Researcher: The target is a ThiI AANH domain-containing protein from a Candidatus Woesearchaeota archaeon, perhaps shown as a single domain. The binder is a nanobody. Each chain is numbered sequentially from its first residue, not by an antibody scheme.
Target sequence: MHKALCLISGGYDSPVASSIIKERFEPIALHFSIQPFTDSKPELKTKNICKLLGIKKIYVISAGKLFAEIVNKCNHRYYYVLSKRLMLRIAEKIARKERCSFIVTGESLGQVSSQTLDNLTLIDKAAKLTVLRPLLAYDKNEIISMSKDLCLYEISTGPEVCDRLGPKNPKTRCNEKSIKEEERKLSIPNLVSNGVKNAKCEYIH
Starting binder sequence: QVQLVESGGGLVQAGGSLRLSCAASGSISNIIFEGWYRQAPGKQRELVAAISFLGRINYADSVKGRFTLSRDNAKNTVYLQMNSLKPEDTAVYYCNVYNRGTYWGQGTQVTVSS

Co-folded model of the target and the binder:
């Protein structure tokens, strides 16, 4: 069975996406922790979700400093696109190490103002490995219903961690030139290397 | 109920080319990806090429540079152009459309003689 690297947060979207994918692919989880900007609850929630889903391997990355560098050096309105592009670059390195055929996210269109088709296309281009978005065309109520049917809703509820670093007025339609200009303010290879170095692999029993 | 209809398989000499087609008989919603798998005798079914909703194409390492996946949305058809065929490419090729469920074609035999 082909493997897929599933990006899992403490919210309900990515666990539902991972549940769909596990029917056809062997899932390996990846969680980006942004402590100290949060407590440890999102990481603990993610590990419990993995146990419930039968996902036996998880990578946890301490990414708080990486995302803070984006906030400090770049136009804050681009934060969501820039941070998600960085996450995919790091995820691709781990996916190659684990010989995954795909990366999986819980992204859907229009769920938040930054999840537009234009922005998702720019995010997608950050990795050469194909990203699967099983929930892309589902609306919020459909995703919540699936989460409840899978008994994931209650364990998954709580604020999403990434929004605490995000802007109040995010750019809803980024263009490639602007994103590349913002990325020139960063050392992307160093951020990716540090993210991979900070990855801890754990087994869930 | 949607059916996937495959065509274009056959016998070809090494170095030759084949073009596989997969036409869907109706609409399939919420597609995660679509593409081709293959299965050689005694081996597990493996991914050959797939295209995601956003248009990203993934190829198996063994076929990169030789195979080209394309999609004709007007005909609701996915194509696999297979060039520089090798005996190792001999397999049954399956069209696949993946959503919450999955759809498989019947399979088409590709045989590459040395």
């Amino acid at each position: 069975m082909h493997k897929a690297l599933c990006l899992i947060s403490g919210g309900y979207d990515s666990p539902v996406a991972s549940s769909i994918i596990k029917e056809r692919f062997e899932p390996i989880a990846l969680h980006f922790s942004i402590q100290p900007f949060t407590d440890s609850k999102p990481e603990l929630k993610t590990k419990n979700i993995c146990k419930l889903l039968g996902i036996k391997k998880i990578y946890v990355i301490s990414a708080g400093k990486l995302f803070a560098e984006i906030v400090n050096k770049c136009n804050h309105r681009y934060y969501y696109v820039l941070s998600k592009r960085l996450m995919l670059r790091i995820a691709e390195k781990i996916a190659r190490k684990e010989r995954c055929s795909f990366i999986v996210t819980g992204e859907s269109l229009g769920q938040v103002s930054s999840q537009t088709l234009d922005n998702l296309t720019l995010i997608d281009k950050a990795a050469k490995l194909t990203v699967l978005r099983p929930l892309l065309a589902y609306d919020k109520n459909e995703i919540i219903s699936m989460s409840k049917d899978l008994c994931l809703y209650e364990i998954s509820t709580g604020p999403e961690v990434c929004d605490r670093l995000g802007p109040k007025n995010p750019k809803t339609r980024c263009n490639e030139k602007s994103i590349k200009e913002e990325e020139r303010k960063l050392s992307i290879p160093n951020l990716v290397s540090n993210g991979v170095k900070n990855a801890k692999c754990e087994y869930i029993h | 109920q949607v059916q996937l209809v495959e065509s274009g398989g056959g016998l070809v000499q090494a170095g030759g080319s084949l073009r596989l087609s997969c036409a869907a008989s109706g609409s399939i919603s919420n597609i995660i990806f679509e593409g081709w798998y293959r299965q050689a005798p005694g081996k597990q079914r493996e991914l050959v090429a797939a295209i995601s909703f956003l248009g990203r194409i993934n190829y198996a390492d063994s076929v990169k540079g030789r195979f080209t996946l394309s999609r004709d949305n007007a005909k609701n058809t996915v194509y696999l152009q297979m060039n520089s065929l090798k005996p190792e490419d001999t397999a049954v090729y399956y069209c696949n459309v993946y959503n919450r469920g999955t759809y498989w074609g019947q399979g088409t035999q590709v045989t590459v003689s040395s």
Where does the binder sit?

Modeller: On a mixed surface of the target. Greasy residues F25, F102, L132, P134 and L136 lie among charged ones, notably R24 and D124. The binder's I32 and F33 in CDR1 cover L132, R56 in CDR2 pairs with D124, and Y98 and T102 in CDR3 reach R24. All of this, including every statement about binding, is computed from structure predictions and not measured. The starting design is the first current lead.

Researcher: I'm worried Y98->I, in CDR3, might wreck binding. Should I be?

Modeller: Yes, binding is predicted to worsen by a large margin, so the current lead stays. Y98's side chain hydrogen-bonds to the backbone of target I20, and its ring packs against R24 and F25. With I98 the model finds no trustworthy placement, so there are no new contacts to read. Isoleucine can't make that hydrogen bond, but the contacts don't establish that this is the cause.

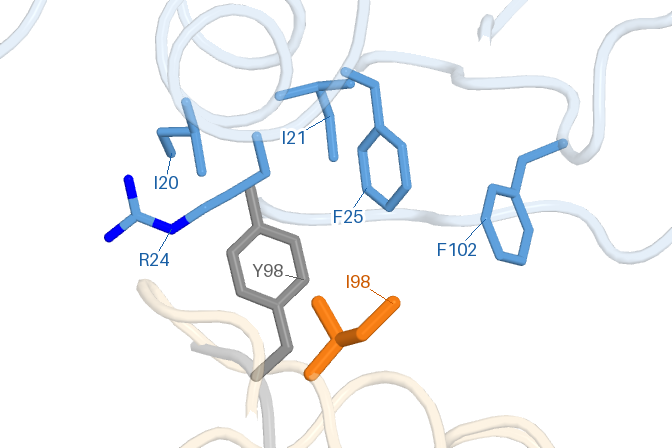
Y98->I, with the old side chain in gray, the new one in orange and target residues I20, I21, R24, F25 and F102 in blue. Here and below, any dashes link polar atoms that lie close in one sampled model; the text goes by what most predictions agree on, which may be fewer bonds.

Researcher: How does pairing I57->A in CDR2 with Y98->R in CDR3 change affinity for the target?

Modeller: It probably lowers it, and by a lot; the lead is kept. I57 only grazes target T130, while Y98 makes the I20, R24 and F25 contacts. The variant again has no dependable pose. Arginine would bring positive charge towards the target's own R24, a plausible source of repulsion, but the two mutations came together and can't be separated.

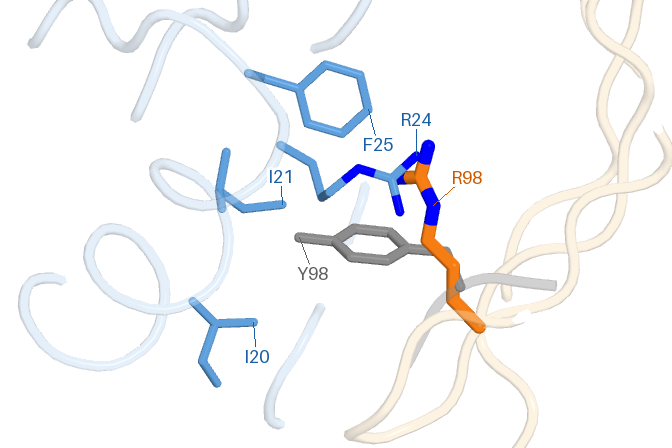
Y98->R laid onto the earlier design's pose, near target residues I20, I21, R24 and F25.

Researcher: Is the T102->S variant, also in CDR3, a weaker or stronger partner for the target?

Modeller: Stronger, it appears, by a plain margin, and S102 joins the current lead. Both side chains hydrogen-bond to target R24, as serine keeps threonine's hydroxyl while being smaller. Elsewhere, N58 loses its packing on T130 and Y98 its packing on F25, so the contacts don't explain the predicted gain.

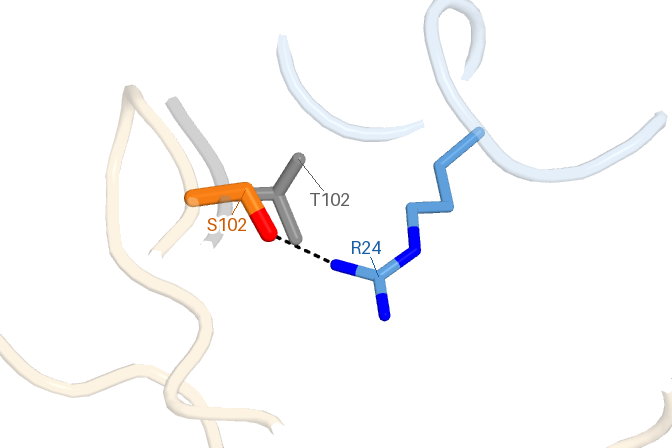
T102->S beside target residue R24.

Researcher: I'm worried R56->P, in CDR2, might wreck binding. Should I be?

Modeller: Yes, a large loss is predicted, and the lead is unchanged. R56 forms a salt bridge with target D124, and its side chain hydrogen-bonds to the backbone of D124 and A127. P56 yields no reliable pose. Proline has neither the charge nor the hydrogen-bonding side chain, which likely accounts for much of the damage.

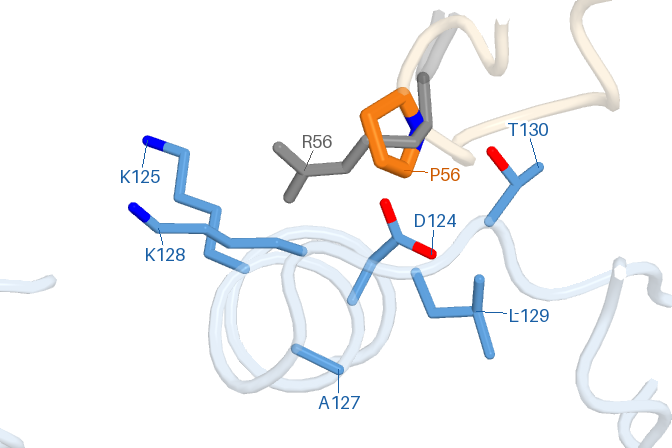
R56->P laid onto the earlier design's pose, near target residues D124, K125, A127, K128, L129 and T130.

Researcher: How does L54->M, nearby in CDR2, change affinity for the target?

Modeller: It probably leaves it unchanged, so the mutation isn't carried forward. L54 rests against target D124; M54 reaches L117, L120 and T121 instead. Both side chains are hydrophobic and similar in size, which may be why the predictions hardly distinguish them.

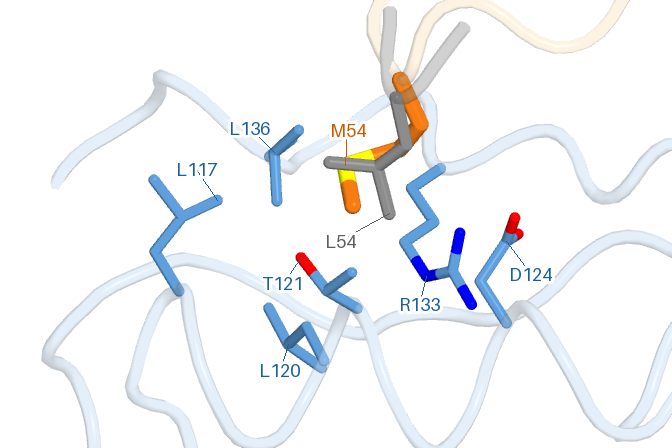
L54->M among target residues L117, L120, T121, D124, R133 and L136.

Researcher: Next come F33->L in CDR1 and F53->S in CDR2, made together. Is this variant a weaker or stronger partner for the target?

Modeller: Stronger, it appears, by a plain margin, and both mutations enter the current lead. F33 packs on target F25 and L132; L33 packs on F102 and L132. F53 covers L136, whereas S53 just skims R133 and L136. L54 now packs on L136, perhaps making up for F53, and Y98 regains F25, though N58 loses F102. Nothing here says which mutation deserves the credit.

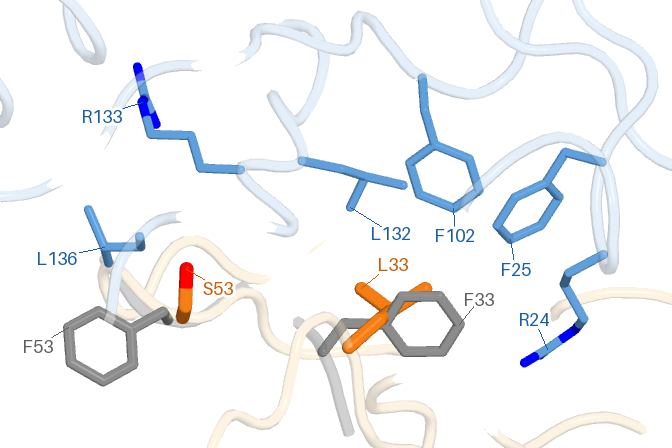
F33->L and F53->S near target residues R24, F25, F102, L132, R133 and L136.

Researcher: I'm worried I32->E, in CDR1, might wreck binding. Should I be?

Modeller: Yes, binding is predicted to worsen greatly, and the lead stays as it is. I32 packs on target L132 and P134; E32 keeps only P134, and S102 loses its hydrogen bond to R24. A charged side chain is probably a poor match for this greasy patch.

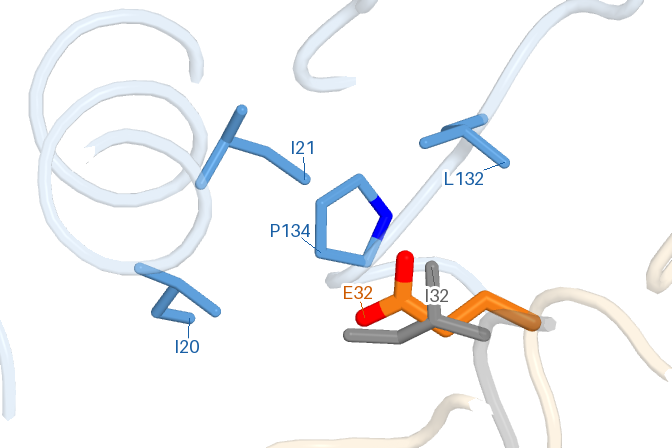
I32->E near target residues I20, I21, L132 and P134.

Researcher: How does S52->Y, in CDR2, change affinity for the target?

Modeller: It probably leaves it unchanged, so S52 remains. Serine merely brushes target T130 and V131, while Y52 packs on F102, T130 and L132. N30 also gains A137, and R56 gains T130. But L33 loses both F102 and L132, and Y98 loses F25. The large ring seems to take over contacts as much as add them.

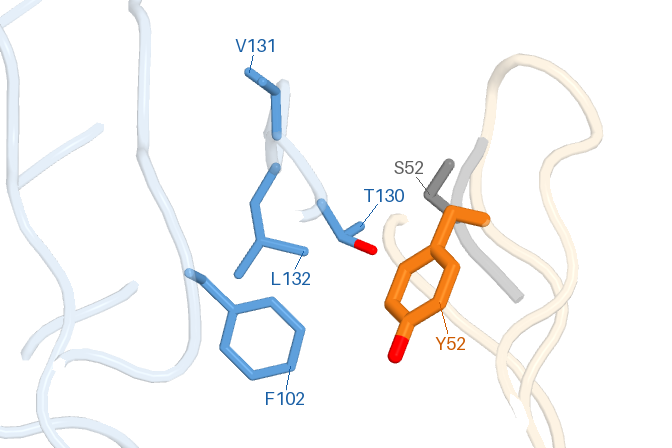
S52->Y near target residues F102, T130, V131 and L132.

Researcher: Back to CDR3. Is the Y98->L variant a weaker or stronger partner for the target?

Modeller: Stronger, it appears, by a plain margin, and L98 becomes part of the current lead. Leucine gives up the hydrogen bond to the I20 backbone but still packs on target R24 and F25. S102 now packs on R24, and R45's backbone hydrogen-bonds to H2. Against that, Y37, N96 and S102 all lose hydrogen bonds to R24. Keeping the greasy contact may matter more than the lost polar one, yet I98, tried on the starting design, is predicted to do far worse. Hydrophobicity alone is therefore not the answer, and the contacts don't resolve the difference.

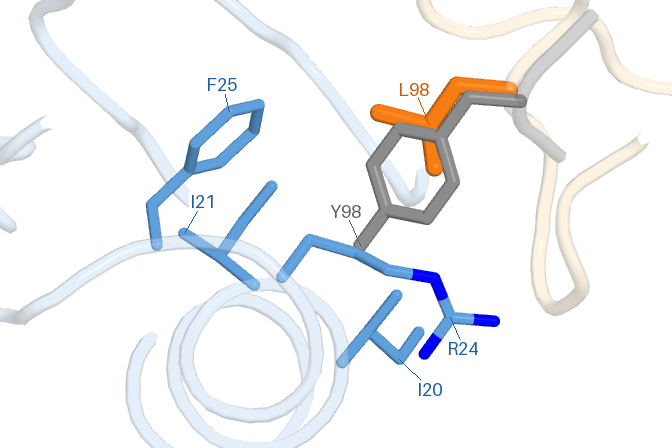
Y98->L near target residues I20, I21, R24 and F25.

Researcher: I'm worried G101->H, in the same loop, might wreck binding. Should I be?

Modeller: No, it seems to leave binding alone, and G101 is retained. Glycine has only a marginal contact with target R24, and H101 finds no lasting one. Around it, Y37 and N96 gain hydrogen bonds to R24, while R100 loses I20. The backbone hydrogen bond to H2 passes from R45 to L47. These shifts roughly offset one another in the prediction.

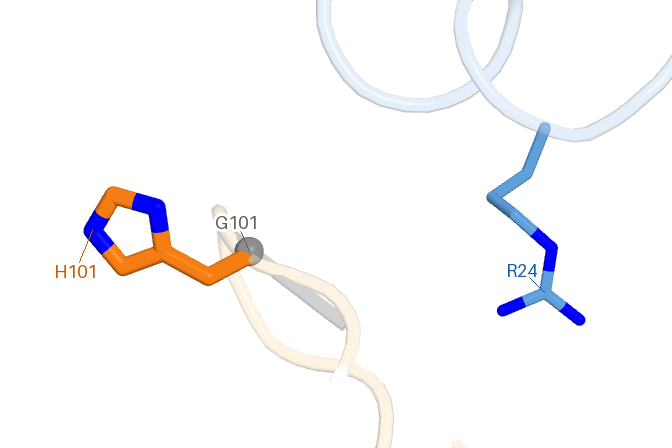
G101->H near target residue R24.

Researcher: How does N30->Y, in CDR1, change affinity for the target?

Modeller: It probably lowers it, by a plain margin, so N30 is kept. N30 hydrogen-bonds to target Y138 and packs on it. Y30 leaves Y138, hydrogen-bonding to the R133 backbone and packing on P134, L136 and A137. Y37 gains contacts with R24 and R56 with T130, but L98 loses F25, R100 loses I20 and R45 loses H2. The bulkier side chain may disturb the rest of the interface more than its own contacts repay.

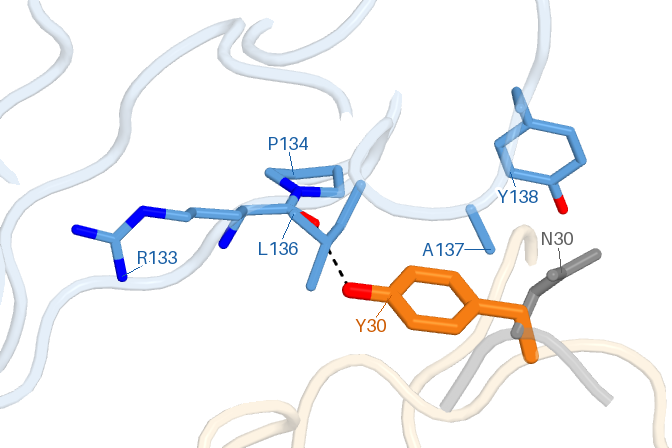
N30->Y near target residues R133, P134, L136, A137 and Y138.

Researcher: Is the R100->M variant, in CDR3, a weaker or stronger partner for the target?

Modeller: Apparently neither, and the lead keeps R100. Arginine packs on target I20 and M146; methionine packs on both and adds Y138. R100 forms no salt bridge here, so its charge is probably dispensable.

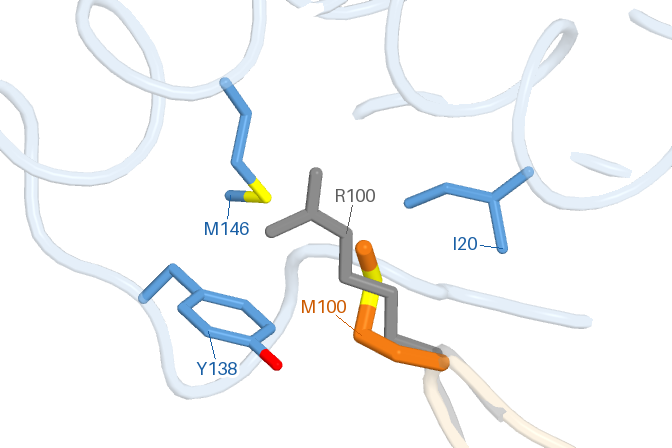
R100->M near target residues I20, Y138 and M146.

Researcher: I'm worried that S52->E in CDR2 and S102->G in CDR3, made together, might wreck binding. Should I be?

Modeller: Somewhat: binding is predicted to worsen, though not drastically, and neither mutation is adopted. E52 packs on target T130 but sits close to D124, also negative, so repulsion is a likely contributor. G102 has little left of S102's packing on R24, although G101's backbone gains a hydrogen bond to R24. The pair can't be untangled from this variant.

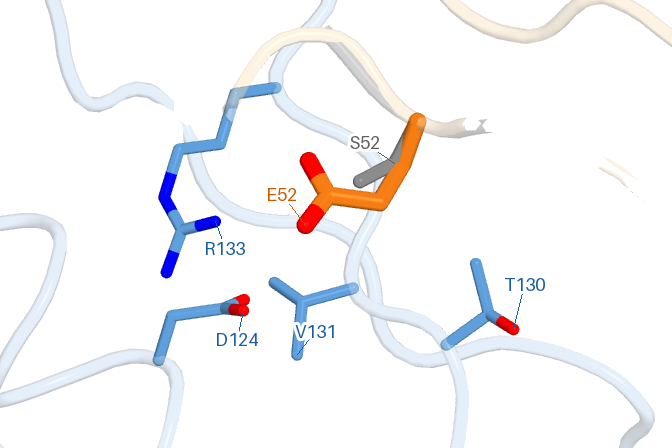
S52->E near target residues D124, T130, V131 and R133.

Researcher: How does S102->N, on its own, change affinity for the target?

Modeller: It probably leaves it unchanged, so S102 stays. N102 has only a slight contact with target R24, where S102 packs on it. That packing may therefore contribute little by itself.

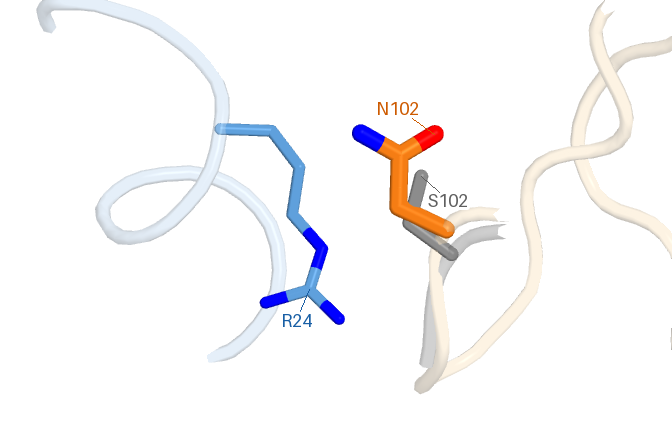
S102->N near target residue R24.

Researcher: Is the N58->K variant, in CDR2, a weaker or stronger partner for the target?

Modeller: Apparently neither, and N58 remains in the lead. N58 hydrogen-bonds to target T130 and the K128 backbone, and packs on T130. K58 instead hydrogen-bonds to the backbone of the target's S101 and packs on S101, F102 and T130. Meanwhile L47 swaps F102 for H2, and L54 loses L136. The longer side chain seems to exchange one workable set of contacts for another.

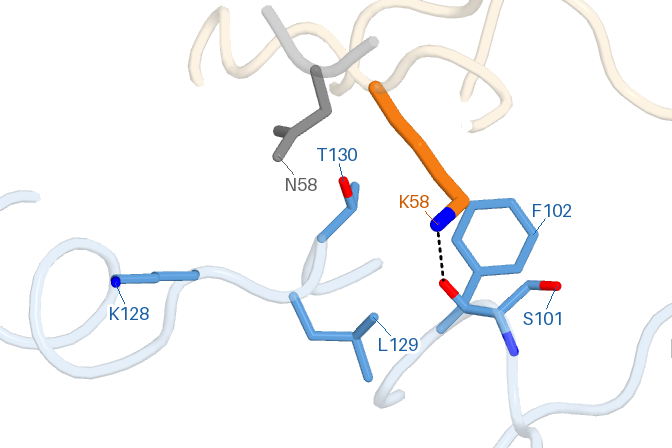
N58->K near target residues S101, F102, K128, L129 and T130.

Researcher: I'm worried L98->A, in CDR3, might wreck binding. Should I be?

Modeller: Yes, binding is predicted to worsen by a plain margin, and L98 stays. Leucine packs on target R24 and F25; alanine manages only a faint contact with R24, and S102 loses its packing there too. Alanine is probably too small to fill this spot.

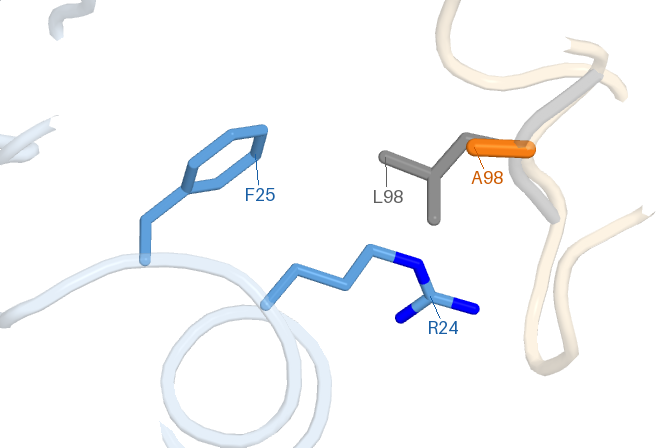
L98->A near target residues R24 and F25.

Researcher: How does L33->F, in CDR1, change affinity for the target?

Modeller: It probably lowers it, by a plain margin, so L33 is kept. F33 packs on target F25, F102 and L132, more than L33's F102 and L132, so the contacts don't explain the loss. It does isolate one point: in this lead, leucine is favored over phenylalanine at position 33. The separate effect of F53->S remains unknown.

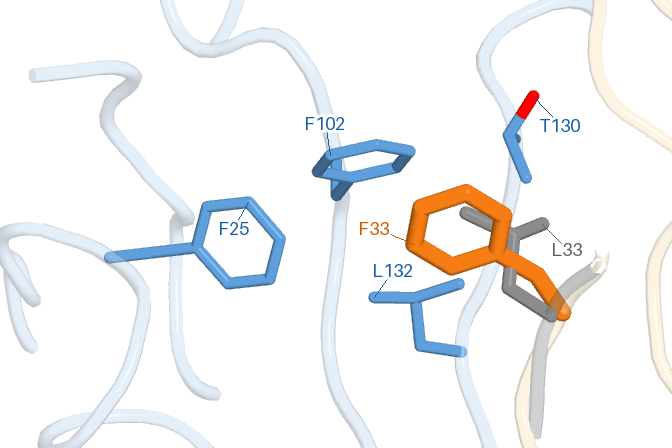
L33->F near target residues F25, F102, T130 and L132.

Researcher: Which design comes out best overall?

Modeller: The lead carrying T102->S, F33->L, F53->S and Y98->L. It is predicted to bind far better than the starting design, with a confident interface.
Final binder sequence: QVQLVESGGGLVQAGGSLRLSCAASGSISNIILEGWYRQAPGKQRELVAAISSLGRINYADSVKGRFTLSRDNAKNTVYLQMNSLKPEDTAVYYCNVLNRGSYWGQGTQVTVSS

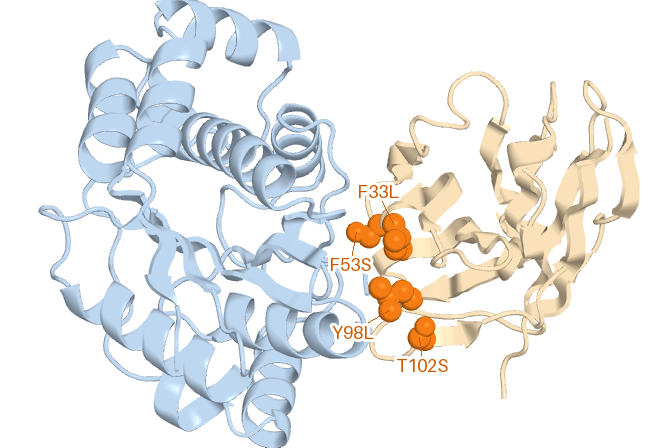
The whole final complex, with the target in pale blue, the binder in pale orange and the side chains that differ from the start as orange spheres.

Researcher: So what does this target want from a binder?

Modeller: The predictions favor a greasy core with a few well-placed polar contacts. Position 32 wants a hydrophobic side chain against L132 and P134, not an acid. Position 33 favors leucine over phenylalanine. Position 98 favors leucine: alanine looks too small, tyrosine does less well, and isoleucine fails on the starting design for unclear reasons. Position 54 accepts leucine or methionine.

Among polar positions, R56 looks central because it answers D124, though proline is its only tested replacement. N30 is favored over tyrosine beside Y138. At 102, serine beats threonine and asparagine matches serine; glycine was tried only alongside S52->E. Positions 52, 58, 100 and 101 each tolerate at least one substitution.

What to avoid is acid on the greasy patch and, more tentatively, acid near D124 or extra positive charge near R24, since those last two were tested only in pairs. Nor is adding contacts a goal in itself: N30->Y and L33->F both gain some and are still predicted to bind worse.